Editing an antibody Fv against a bacterial DUF302 protein

The surface this antibody covers on its target, a bacterial DUF302 domain-containing protein, takes in parts of two helices, nearby strands and an exposed loop. It mixes hydrophobic side chains with acidic and basic ones. All the structures and binding outcomes described here come from computation rather than measurement.

The target sequence: MKCGLKKKVTLPFAQSIANIKKELSNEGFLVLTEFNMRAILKDALGVEFESYILLGVLNPAFTHRILISQKEAGIFLPIQIAIYEEFGEIWVCSELASDSMGGAENPQLADIAAEMDISIGRAMERV

The starting Fv: VH: EVKLEESGGGLVQPGGSMKLSCVASGFAFSDKSMNWVRQSPEKGLDWVAEIESKISDYVTHYAESVKGRFTISRDDSKNSVYLQMNNLRPEDTGIYYCTPDATTFRYWGQGTLVTVSA VL: DVVMTQTPLSLPVSLGDQASISCRSSQSLNKYGGDEYLHWFLQKPGQSPKLLIYKVSNRLSGVPERFSGSGSGTDFTLKISRVEAEDLGVYFCSQTTFVPPTFGGGTKLEIK

In silico complex, binder last:
């Protein structure tokens, strides 16, 4: 699996999370899940890990169009966005809807996925 | 430039109490876990306690040797971390450092000396 | 807890010698795969520890190239290719792969 969009950000970690959530909200996305991977790995395995937040996001308008077009495509939602620290640098990494739903098998679904990728891309540009 | 300044150490009798403070600057304090690590001639360096950042709900962790006696806390508005030490023992004697982020222990303060002796 | 054992406890050298310091962990630091969080520090008299090498082999910016780290699993080594007077002091290893983080007992690098 390849990361669709990846960007180094300059705000502090907590502010970067708040900023990406704000920009996603401006594009109509809801944050449905938020996993603190540092906490999960410490609790489950007893290991240290750098700060890592995984967001699951979903735009209701796109989701409605996706599910009308092809109901089983719902298994590719929500869209995952990772915010993580790597030796003092903070990265945001988003998957793209077109990577899972962009095939030629359903051109209508592929068009919706491409539109969603543009919307995610606008949010990523602003962080 | 990252700065860490520990204070509050001194001489205390066994069974006594003491509160250490650390003021930090030069990094996003509220994003980082904060740790106390101590150093003594007998035991060398040993990790004492950790308090997580707000994103991790300020969860605390303690070395078994201090659990129940020490309490770590933080005040993000003051860029400060604290260690309340109760029922002190001679083996708690050492230099106490505060350090951000336990993944590498890159930054250390100058330390504050705690001496527990009759 | 993971026990970190350093050898030797004292390492007398002449300036210009190569020095080699060993650190052994009681548990493999790659138990789950991935990066090994084994670090090396130098502490000079009256100073706090200073990080030299992180994650086995990565020199921190400003650390001279004569310092190198190597190893894997349970066995790790710090080498100094040509010891200079500024390198004298106590070296510590530390593991931060597992909670709680733990430290080696130290190796004093000193003049013969």
């Amino acid at each position: 699996m390849k990361c669709g969009l990846k960007k180094k950000v300059t705000l502090p970690f907590a502010q970067s999370i708040a900023n990406i959530k704000k920009e996603l909200s401006n594009e109509g996305f809801l944050v449905l899940t938020e996993f603190n991977m540092r906490a999960i790995l410490k609790d489950a395995l007893g290991v240290e890990f750098e700060s890592y937040i995984l967001l699951g996001v979903l735009n209701p308008a796109f989701t409605h169009r996706i599910l009308i077009s092809q109901k089983e495509a719902g298994i590719f939602l929500p869209i995952q966005i990772a915010i993580y620290e790597e030796f003092g640098e903070i990265w945001v990494c988003s998957e793209l809807a077109s990577d899972s739903m962009g095939g030629a098998e359903n051109p209508q679904l592929a068009d919706i996925a491409a539109e969603m990728d543009i919307s995610i891309g606008r949010a990523m540009e602003r962080v | 430039e990252v700065k860490l300044e520990e204070s509050g150490g001194g001489l205390v009798q066994p069974g006594g109490s003491m509160k250490l403070s650390c003021v930090a600057s030069g990094f996003a304090f509220s994003d980082k876990s904060m740790n106390w690590v101590r150093q003594s001639p007998e035991k060398g360096l040993d990790w004492v306690a950790e308090i997580e950042s707000k994103i991790s709900d300020y969860v605390t962790h303690y070395a078994e040797s201090v659990k129940g006696r020490f309490t770590i806390s933080r005040d993000d508005s003051k860029n400060s971390v604290y260690l309340q030490m109760n029922n002190l023992r001679p083996e708690d004697t050492g230099i106490y450092y505060c350090t951000p982020d336990a993944t590498t222990f890159r930054y250390w303060g100058q330390g504050t000396l705690v001496t527990v002796s009759a | 807890d993971v026990v970190m054992t350093q050898t030797p406890l004292s390492l007398p050298v002449s300036l210009g010698d190569q020095a080699s310091i060993s650190c052994r962990s009681s548990q493999s630091l790659n138990k789950y795969g991935g990066d090994e969080y084994l670090h090396w520090f130098l502490q000079k008299p009256g100073q706090s520890p200073k990080l030299l090498i992180y994650k086995v082999s990565n020199r921190l910016s400003g650390v001279p190239e004569r310092f190198s780290g190597s190893g894997s699993g349970t066995d790790f080594t710090l080498k100094i290719s040509r010891v200079e007077a500024e390198d004298l002091g106590v070296y510590f290893c530390s593991q931060t792969t597992f909670v709680p983080p733990t430290f080696g007992g130290g190796t004093k690098l000193e003049i013969k």

Numbering runs sequentially along each chain and follows no antibody scheme. Binder residues are marked VH or VL, and all others belong to the target. Each trial is compared with the parent sequence, the best design up to that point.

Do VH p.Asp31Ile and VL p.Tyr32Phe strengthen or weaken the modelled complex? VH Asp31, in CDR-H1, lies against target Pro12 and Phe13 and hydrogen-bonds to the backbone of Phe13 and Ala14. VL Tyr32, in CDR-L1, rests on Leu45 and Val47. The pair is predicted to weaken it, leaving no reliable binding arrangement. Isoleucine cannot make side-chain hydrogen bonds, which may explain this, though the lost tyrosine hydroxyl could also matter.

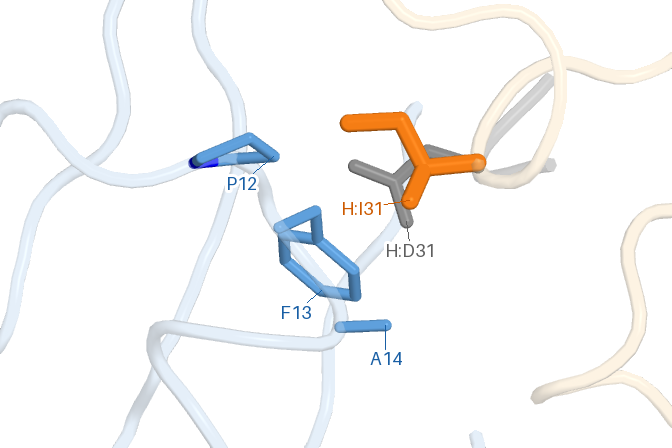
VH p.Asp31Ile overlaid on the parent's pose near Pro12, Phe13 and Ala14, with the old side chain gray, the new one orange and target residues blue. Each close-up shows one of several predicted models, with close polar atoms joined by dashes; the discussion ignores those that don't recur across predictions.

Does VL p.Val99Asp impair predicted binding? This CDR-L3 valine nestles against target Lys42, Gly46, Val47 and Glu48, and its backbone hydrogen-bonds to that of Gly46. Yes, binding is predicted to suffer, and the variant finds no dependable placement. Despite the nearby lysine, a carboxylate is probably costly to bury against this loop, especially beside Glu48.

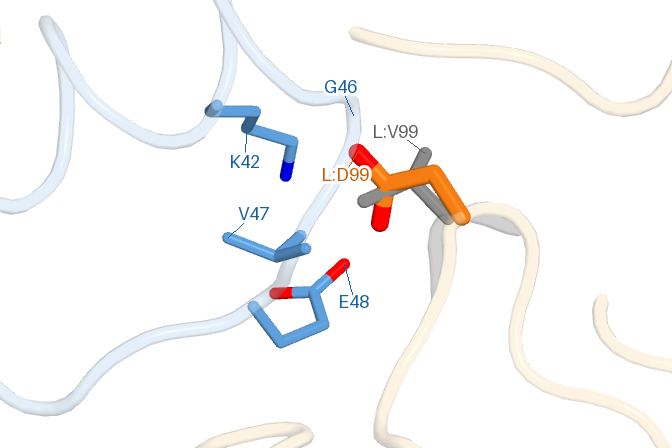
VL p.Val99Asp with target Lys42, Gly46, Val47 and Glu48.

Would you expect VL p.Tyr54Arg to push affinity up or down? The framework tyrosine leans on target Phe87. Neither direction, the prediction suggests. Arginine leans on the same ring, so this contact apparently does not require an aromatic partner. The parent sequence stays.

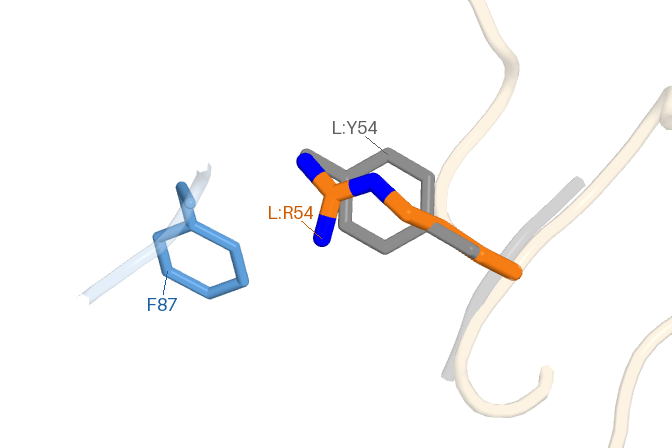
VL p.Tyr54Arg with target Phe87.

Is VH p.Ser33Glu positive, negative or null for computed affinity? The CDR-H1 serine hydrogen-bonds to target Arg38. Null, most likely. Glutamate forms salt bridges with Arg38 and Lys42 but also approaches the like-charged target Glu48. Meanwhile VH Glu50 loses its bridge to Arg38 and VH His61 leaves Lys42. Even with some new packing elsewhere, gains and losses seem to cancel.

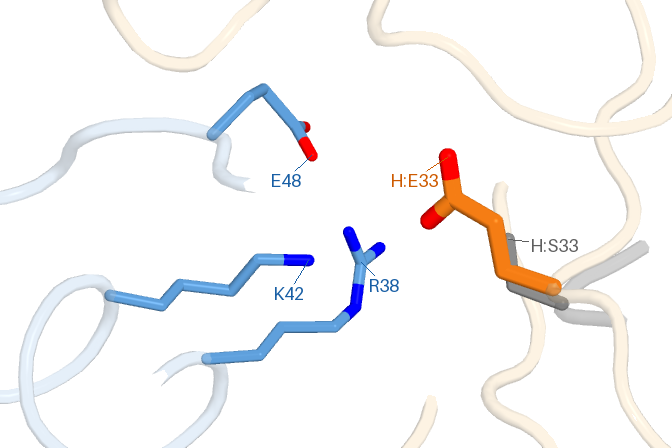
VH p.Ser33Glu with target Arg38, Lys42 and Glu48.

Do VH p.Lys32Arg and VH p.Ser33Gln make the modelled binder stickier? VH Lys32 forms a salt bridge with target Glu85, and VH Ser33 has its hydrogen bond to Arg38. Yes, stickier by prediction, and both edits enter the parent sequence. Arginine keeps the bridge, while glutamine lies along Arg38 and hydrogen-bonds to Glu48. The surroundings shift much as before: VH Glu50 releases Arg38, VH His61 leaves Lys42 and VL Lys55 meets Phe87. A neutral amide may suit these mixed charges better than an acid, but the arginine could share the credit.

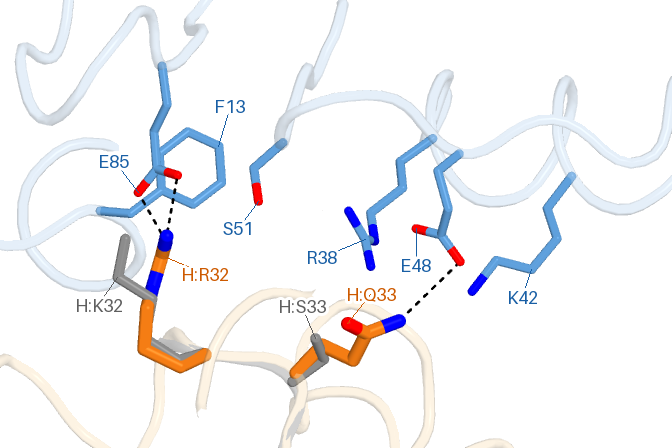
VH p.Lys32Arg and VH p.Ser33Gln with target residues including Arg38, Lys42, Glu48 and Glu85.

Do VH p.Asp31Arg and VL p.Phe98Leu strengthen or weaken the computed complex? VH Asp31 sits against target Pro12, Phe13 and Ala14, bonded to the backbone there, and VL Phe98 in CDR-L3 touches Val47. They are predicted to weaken it greatly, and no convincing complex emerges. Target Phe13 and Ala14 lie near the start of a helix, where exposed backbone NH groups typically welcome a carboxylate. Arginine would serve them poorly, though this pair cannot separate its effect from the leucine's.

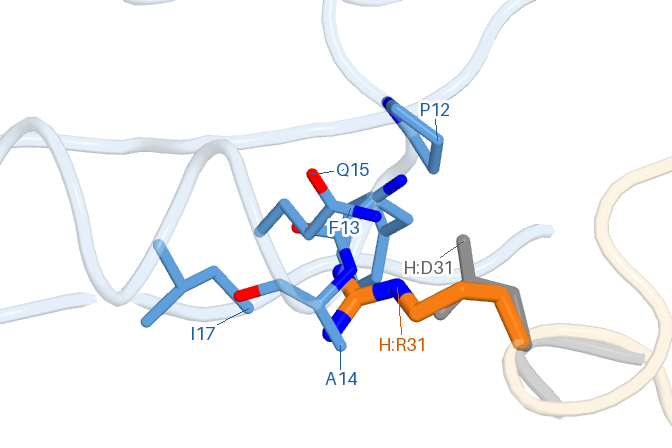
VH p.Asp31Arg overlaid on the parent's pose near target Pro12, Phe13, Ala14, Gln15 and Ile17.

Do VL p.Tyr54Trp and VL p.Phe98Leu impair modelled binding? The old rings contact target Phe87 and Val47, respectively. No, predicted binding is left about as it was, and the parent sequence stays. Tryptophan still meets Phe87, while leucine only grazes Gly46 and Val47. VH Asp31 slips off Pro12 and VL Lys55 off Phe87, at no evident cost. That leucine is tolerated here points toward VH p.Asp31Arg as the trouble in the previous trial.

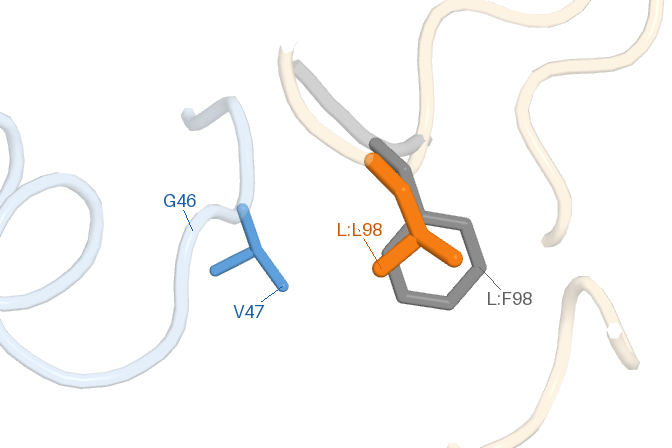
VL p.Phe98Leu with target Gly46 and Val47.

What is your guess for VH p.Asp31Gln with VL p.Tyr32Arg, affinity up or down? The aspartate holds the target backbone at Phe13 and Ala14, and the tyrosine covers Leu45 and Val47. Sharply down, in the prediction, with no trustworthy pose. Glutamine is longer than aspartate and uncharged, while arginine brings a charge to a hydrophobic patch. Either could be responsible.

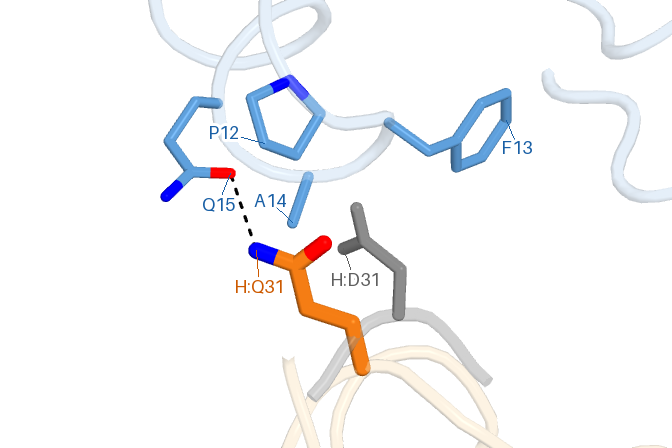
VH p.Asp31Gln with target Pro12, Phe13, Ala14 and Gln15.

How would you rate VH p.Thr103Val with VL p.Thr97Ser: positive, negative or null? VH Thr103, in CDR-H3, brushes target Arg38, Phe49 and Glu50. VL Thr97, in CDR-L3, makes a backbone-to-backbone hydrogen bond with Glu48. Most likely null for predicted affinity, so neither edit is kept. Valine settles against target Glu50, and serine retains the backbone bond. Valine's similarity in shape to threonine, and a bond that needs no particular side chain, plausibly explain the tolerance.

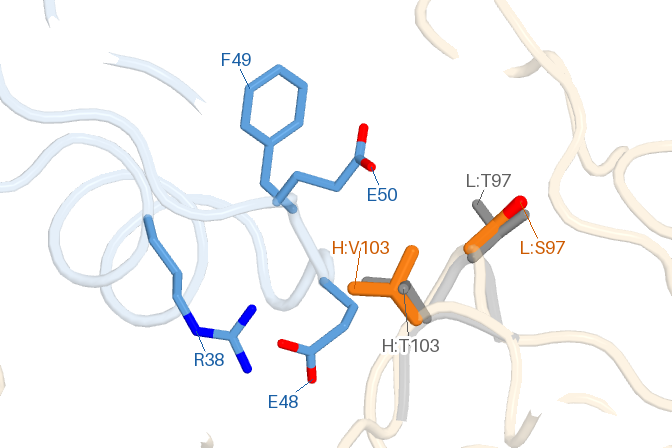
VL p.Thr97Ser and VH p.Thr103Val with target Arg38, Glu48, Phe49 and Glu50.

Do VH p.Thr103Asn and VL p.Tyr32Asp make the modelled binder stickier? The threonine skims target Arg38, Phe49 and Glu50, while the tyrosine lies over Leu45 and Val47. No, it is predicted to be far less sticky, without a settled position on the target. Replacing a ring with a short acid on a hydrophobic patch is the more obvious suspect, but asparagine is not cleared.

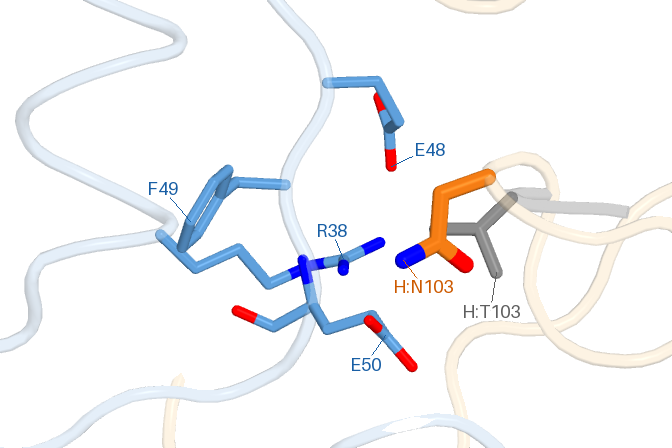
VH p.Thr103Asn with target Arg38, Glu48, Phe49 and Glu50.

Do VH p.Asp31Trp and VH p.Ala102Lys strengthen or weaken the modelled complex? VH Asp31 bonds to the target backbone at Phe13 and Ala14, and VH Ala102 in CDR-H3 just reaches Glu48. They weaken it severely in the prediction, which offers no credible pose. Tryptophan cannot accept hydrogen bonds as aspartate does, and both replacements add bulk. Any attraction between lysine and Glu48 is apparently not enough.

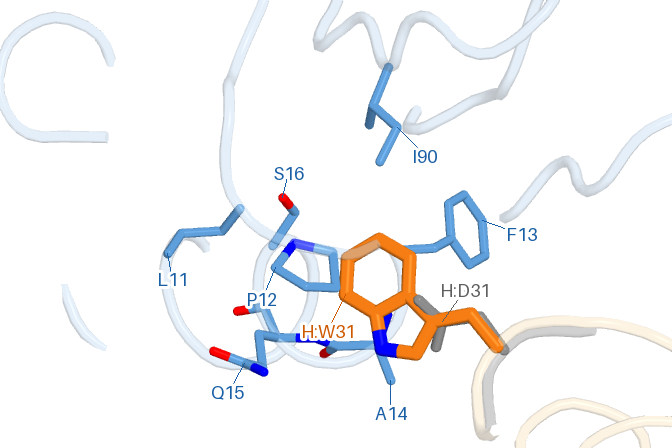
VH p.Asp31Trp overlaid on the parent's pose near target residues including Pro12, Phe13, Ala14 and Ile90.

Do VH p.Ile55His and VL p.Lys55Glu impair computed binding? VH Ile55, in CDR-H2, fits against target Phe13, Ala14 and Ile53, while VL Lys55, in CDR-L2, touches Phe87. Yes, predicted binding is badly impaired, and the placement becomes uncertain. A flat, polar histidine may fit the hydrophobic cluster poorly, although the charge reversal on VL could contribute.

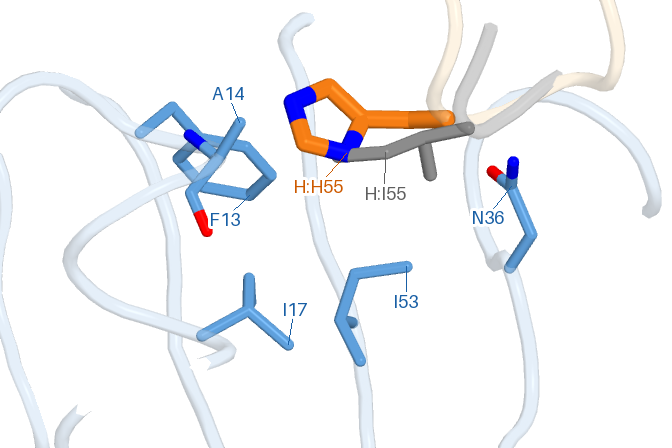
VH p.Ile55His with target Phe13, Ala14, Ile17, Asn36 and Ile53.

Which way do you think VH p.Ser56Asn pushes affinity? This CDR-H2 serine hydrogen-bonds to target Asn36. Down, according to the prediction. Asparagine keeps a hydrogen bond to Asn36, but neighbouring VH Ile55 trades contact with Ala14 for Ile17. The larger side chain may nudge the loop, though the contacts do not clearly explain the loss.

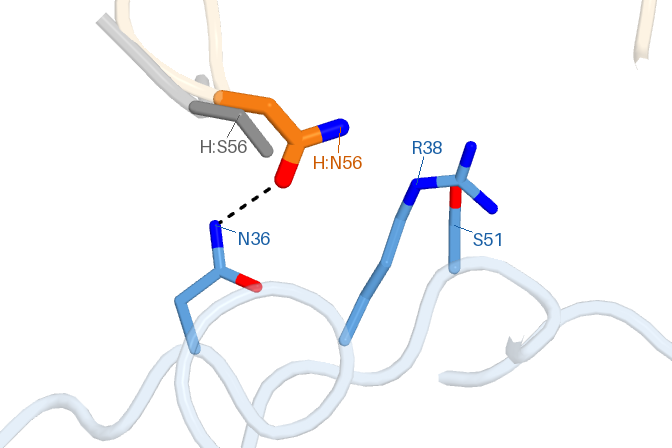
VH p.Ser56Asn with target Asn36, Arg38 and Ser51.

Are VH p.Glu50Asp and VL p.Phe98Asp positive, negative or null for computed affinity? VH Glu50 forms a salt bridge with target Lys42 while lying close to Glu48, and VL Phe98 rests on Val47. Strongly negative, most likely, with no reliable complex modelled. The shorter acid may fall short of Lys42, and aspartate, unlike the leucine tolerated earlier, offers Val47 little hydrophobic surface. The two effects cannot be separated.

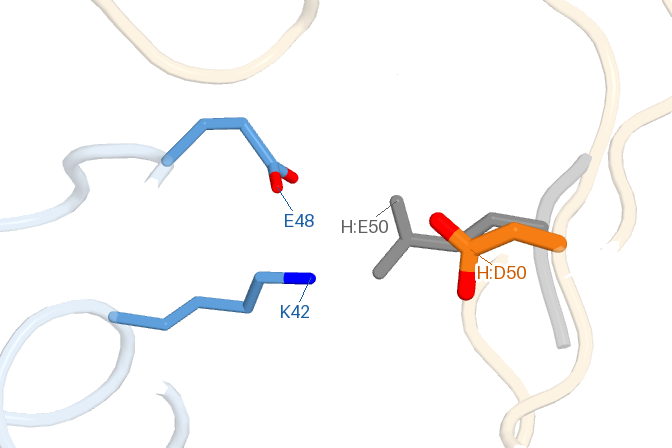
VH p.Glu50Asp overlaid on the parent's pose near target Lys42 and Glu48.

Does VL p.Thr97Lys make the modelled binder stickier? The threonine's contact is its backbone hydrogen bond to target Glu48. Yes, it is predicted to be stickier, and the edit joins the parent sequence. Lysine keeps that bond and shows no new salt bridge, so the contacts leave the gain unexplained. One possibility is general attraction to the acidic target loop, which threonine and serine cannot supply.

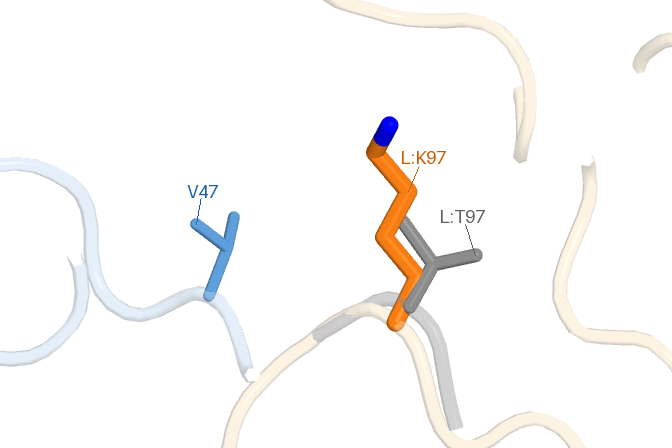
VL p.Thr97Lys with target Val47.

Do VH p.Ile55Val and VL p.Tyr37Arg strengthen or weaken the computed complex? The isoleucine contacts target Phe13, Ala14 and Ile53, and the CDR-L1 tyrosine only grazes target Glu50. They are predicted to strengthen it greatly, and both are carried forward. Valine keeps those hydrophobic partners, adds Ile17 and makes a backbone hydrogen bond to Asn36. Arginine lightly touches target Glu48, Phe49 and Glu50, and VL Lys97 now lies against Val47. The smaller valine may let CDR-H2 sit closer, while arginine may complement the acidic loop, but neither is tested alone.

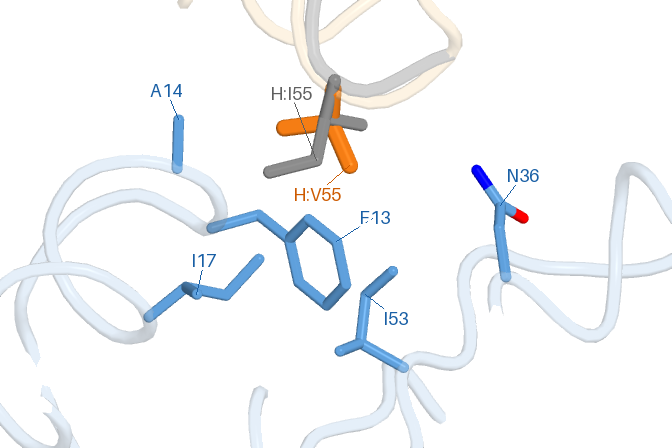
VH p.Ile55Val with target Phe13, Ala14, Ile17, Asn36 and Ile53.

Do VH p.Asp31Leu and VH p.Ser56Tyr impair modelled binding? The aspartate touches target Phe13 and bonds to its backbone and that of Ala14, while the serine bonds to Asn36. Yes, predicted binding falls steeply, and no well-defined pose remains. Leucine gives up the carboxylate's hydrogen bonds, and tyrosine may crowd a position where even asparagine is unfavorable. The parent sequence stays.

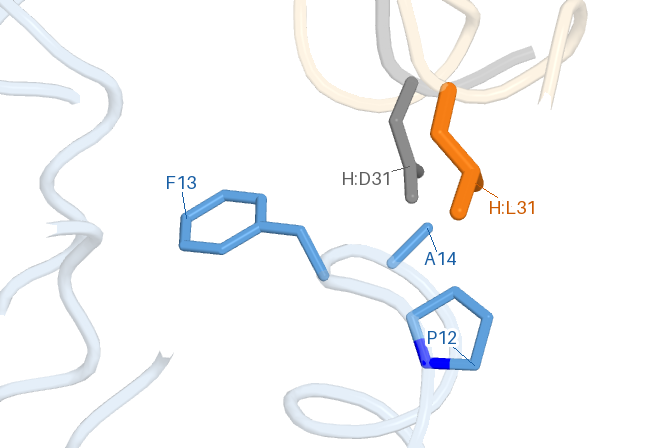
VH p.Asp31Leu overlaid on the parent's pose near target Pro12, Phe13 and Ala14.

The best design overall carries VH p.Lys32Arg, p.Ser33Gln and p.Ile55Val with VL p.Tyr37Arg and p.Thr97Lys. It is predicted to bind far better than the starting Fv, although confidence in its modelled interface is only moderate.

Its sequence: VH: EVKLEESGGGLVQPGGSMKLSCVASGFAFSDRQMNWVRQSPEKGLDWVAEIESKVSDYVTHYAESVKGRFTISRDDSKNSVYLQMNNLRPEDTGIYYCTPDATTFRYWGQGTLVTVSA VL: DVVMTQTPLSLPVSLGDQASISCRSSQSLNKYGGDERLHWFLQKPGQSPKLLIYKVSNRLSGVPERFSGSGSGTDFTLKISRVEAEDLGVYFCSQTKFVPPTFGGGTKLEIK

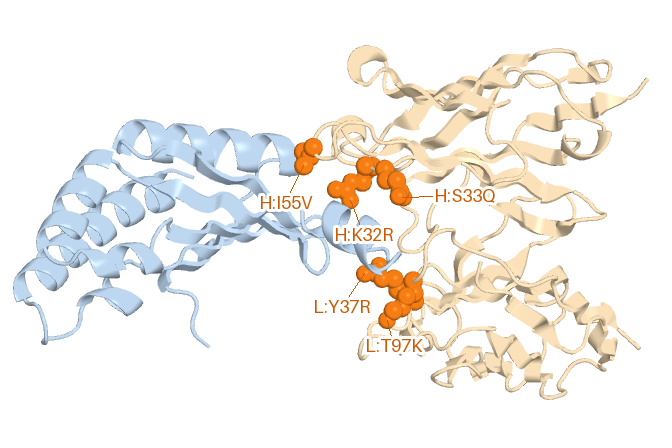
The whole final complex, with the target pale blue, the binder pale orange and side chains that differ from the start as orange spheres.

So what does this target want? Around its Phe13 helix and the nearby strands, the predictions favor aspartate at VH 31 to meet the backbone, a compact hydrophobe such as valine at VH 55, and a small serine at VH 56 for Asn36. Every variant replacing VH Asp31 fares worse, though each carries a second edit. For the target's charged residues, the favored design has arginine at VH 32 facing Glu85, glutamine at VH 33 bonding to Glu48, and glutamate at VH 50 and VH 52, both bridging to Lys42 and the latter also to Arg38.

Along the target's stretch from Leu45 to Glu50, the predictions favor tyrosine at VL 32, hydrophobic side chains at VL 98 and VL 99, and intact backbone hydrogen bonds from CDR-L3. Lysine at VL 97 helps, and arginine at VL 37 may too, while VL 54 accepts varied large side chains. The predictions argue against extra bulk at VH 56 and against acids facing the hydrophobic patch around target Val47, most clearly at VL 99.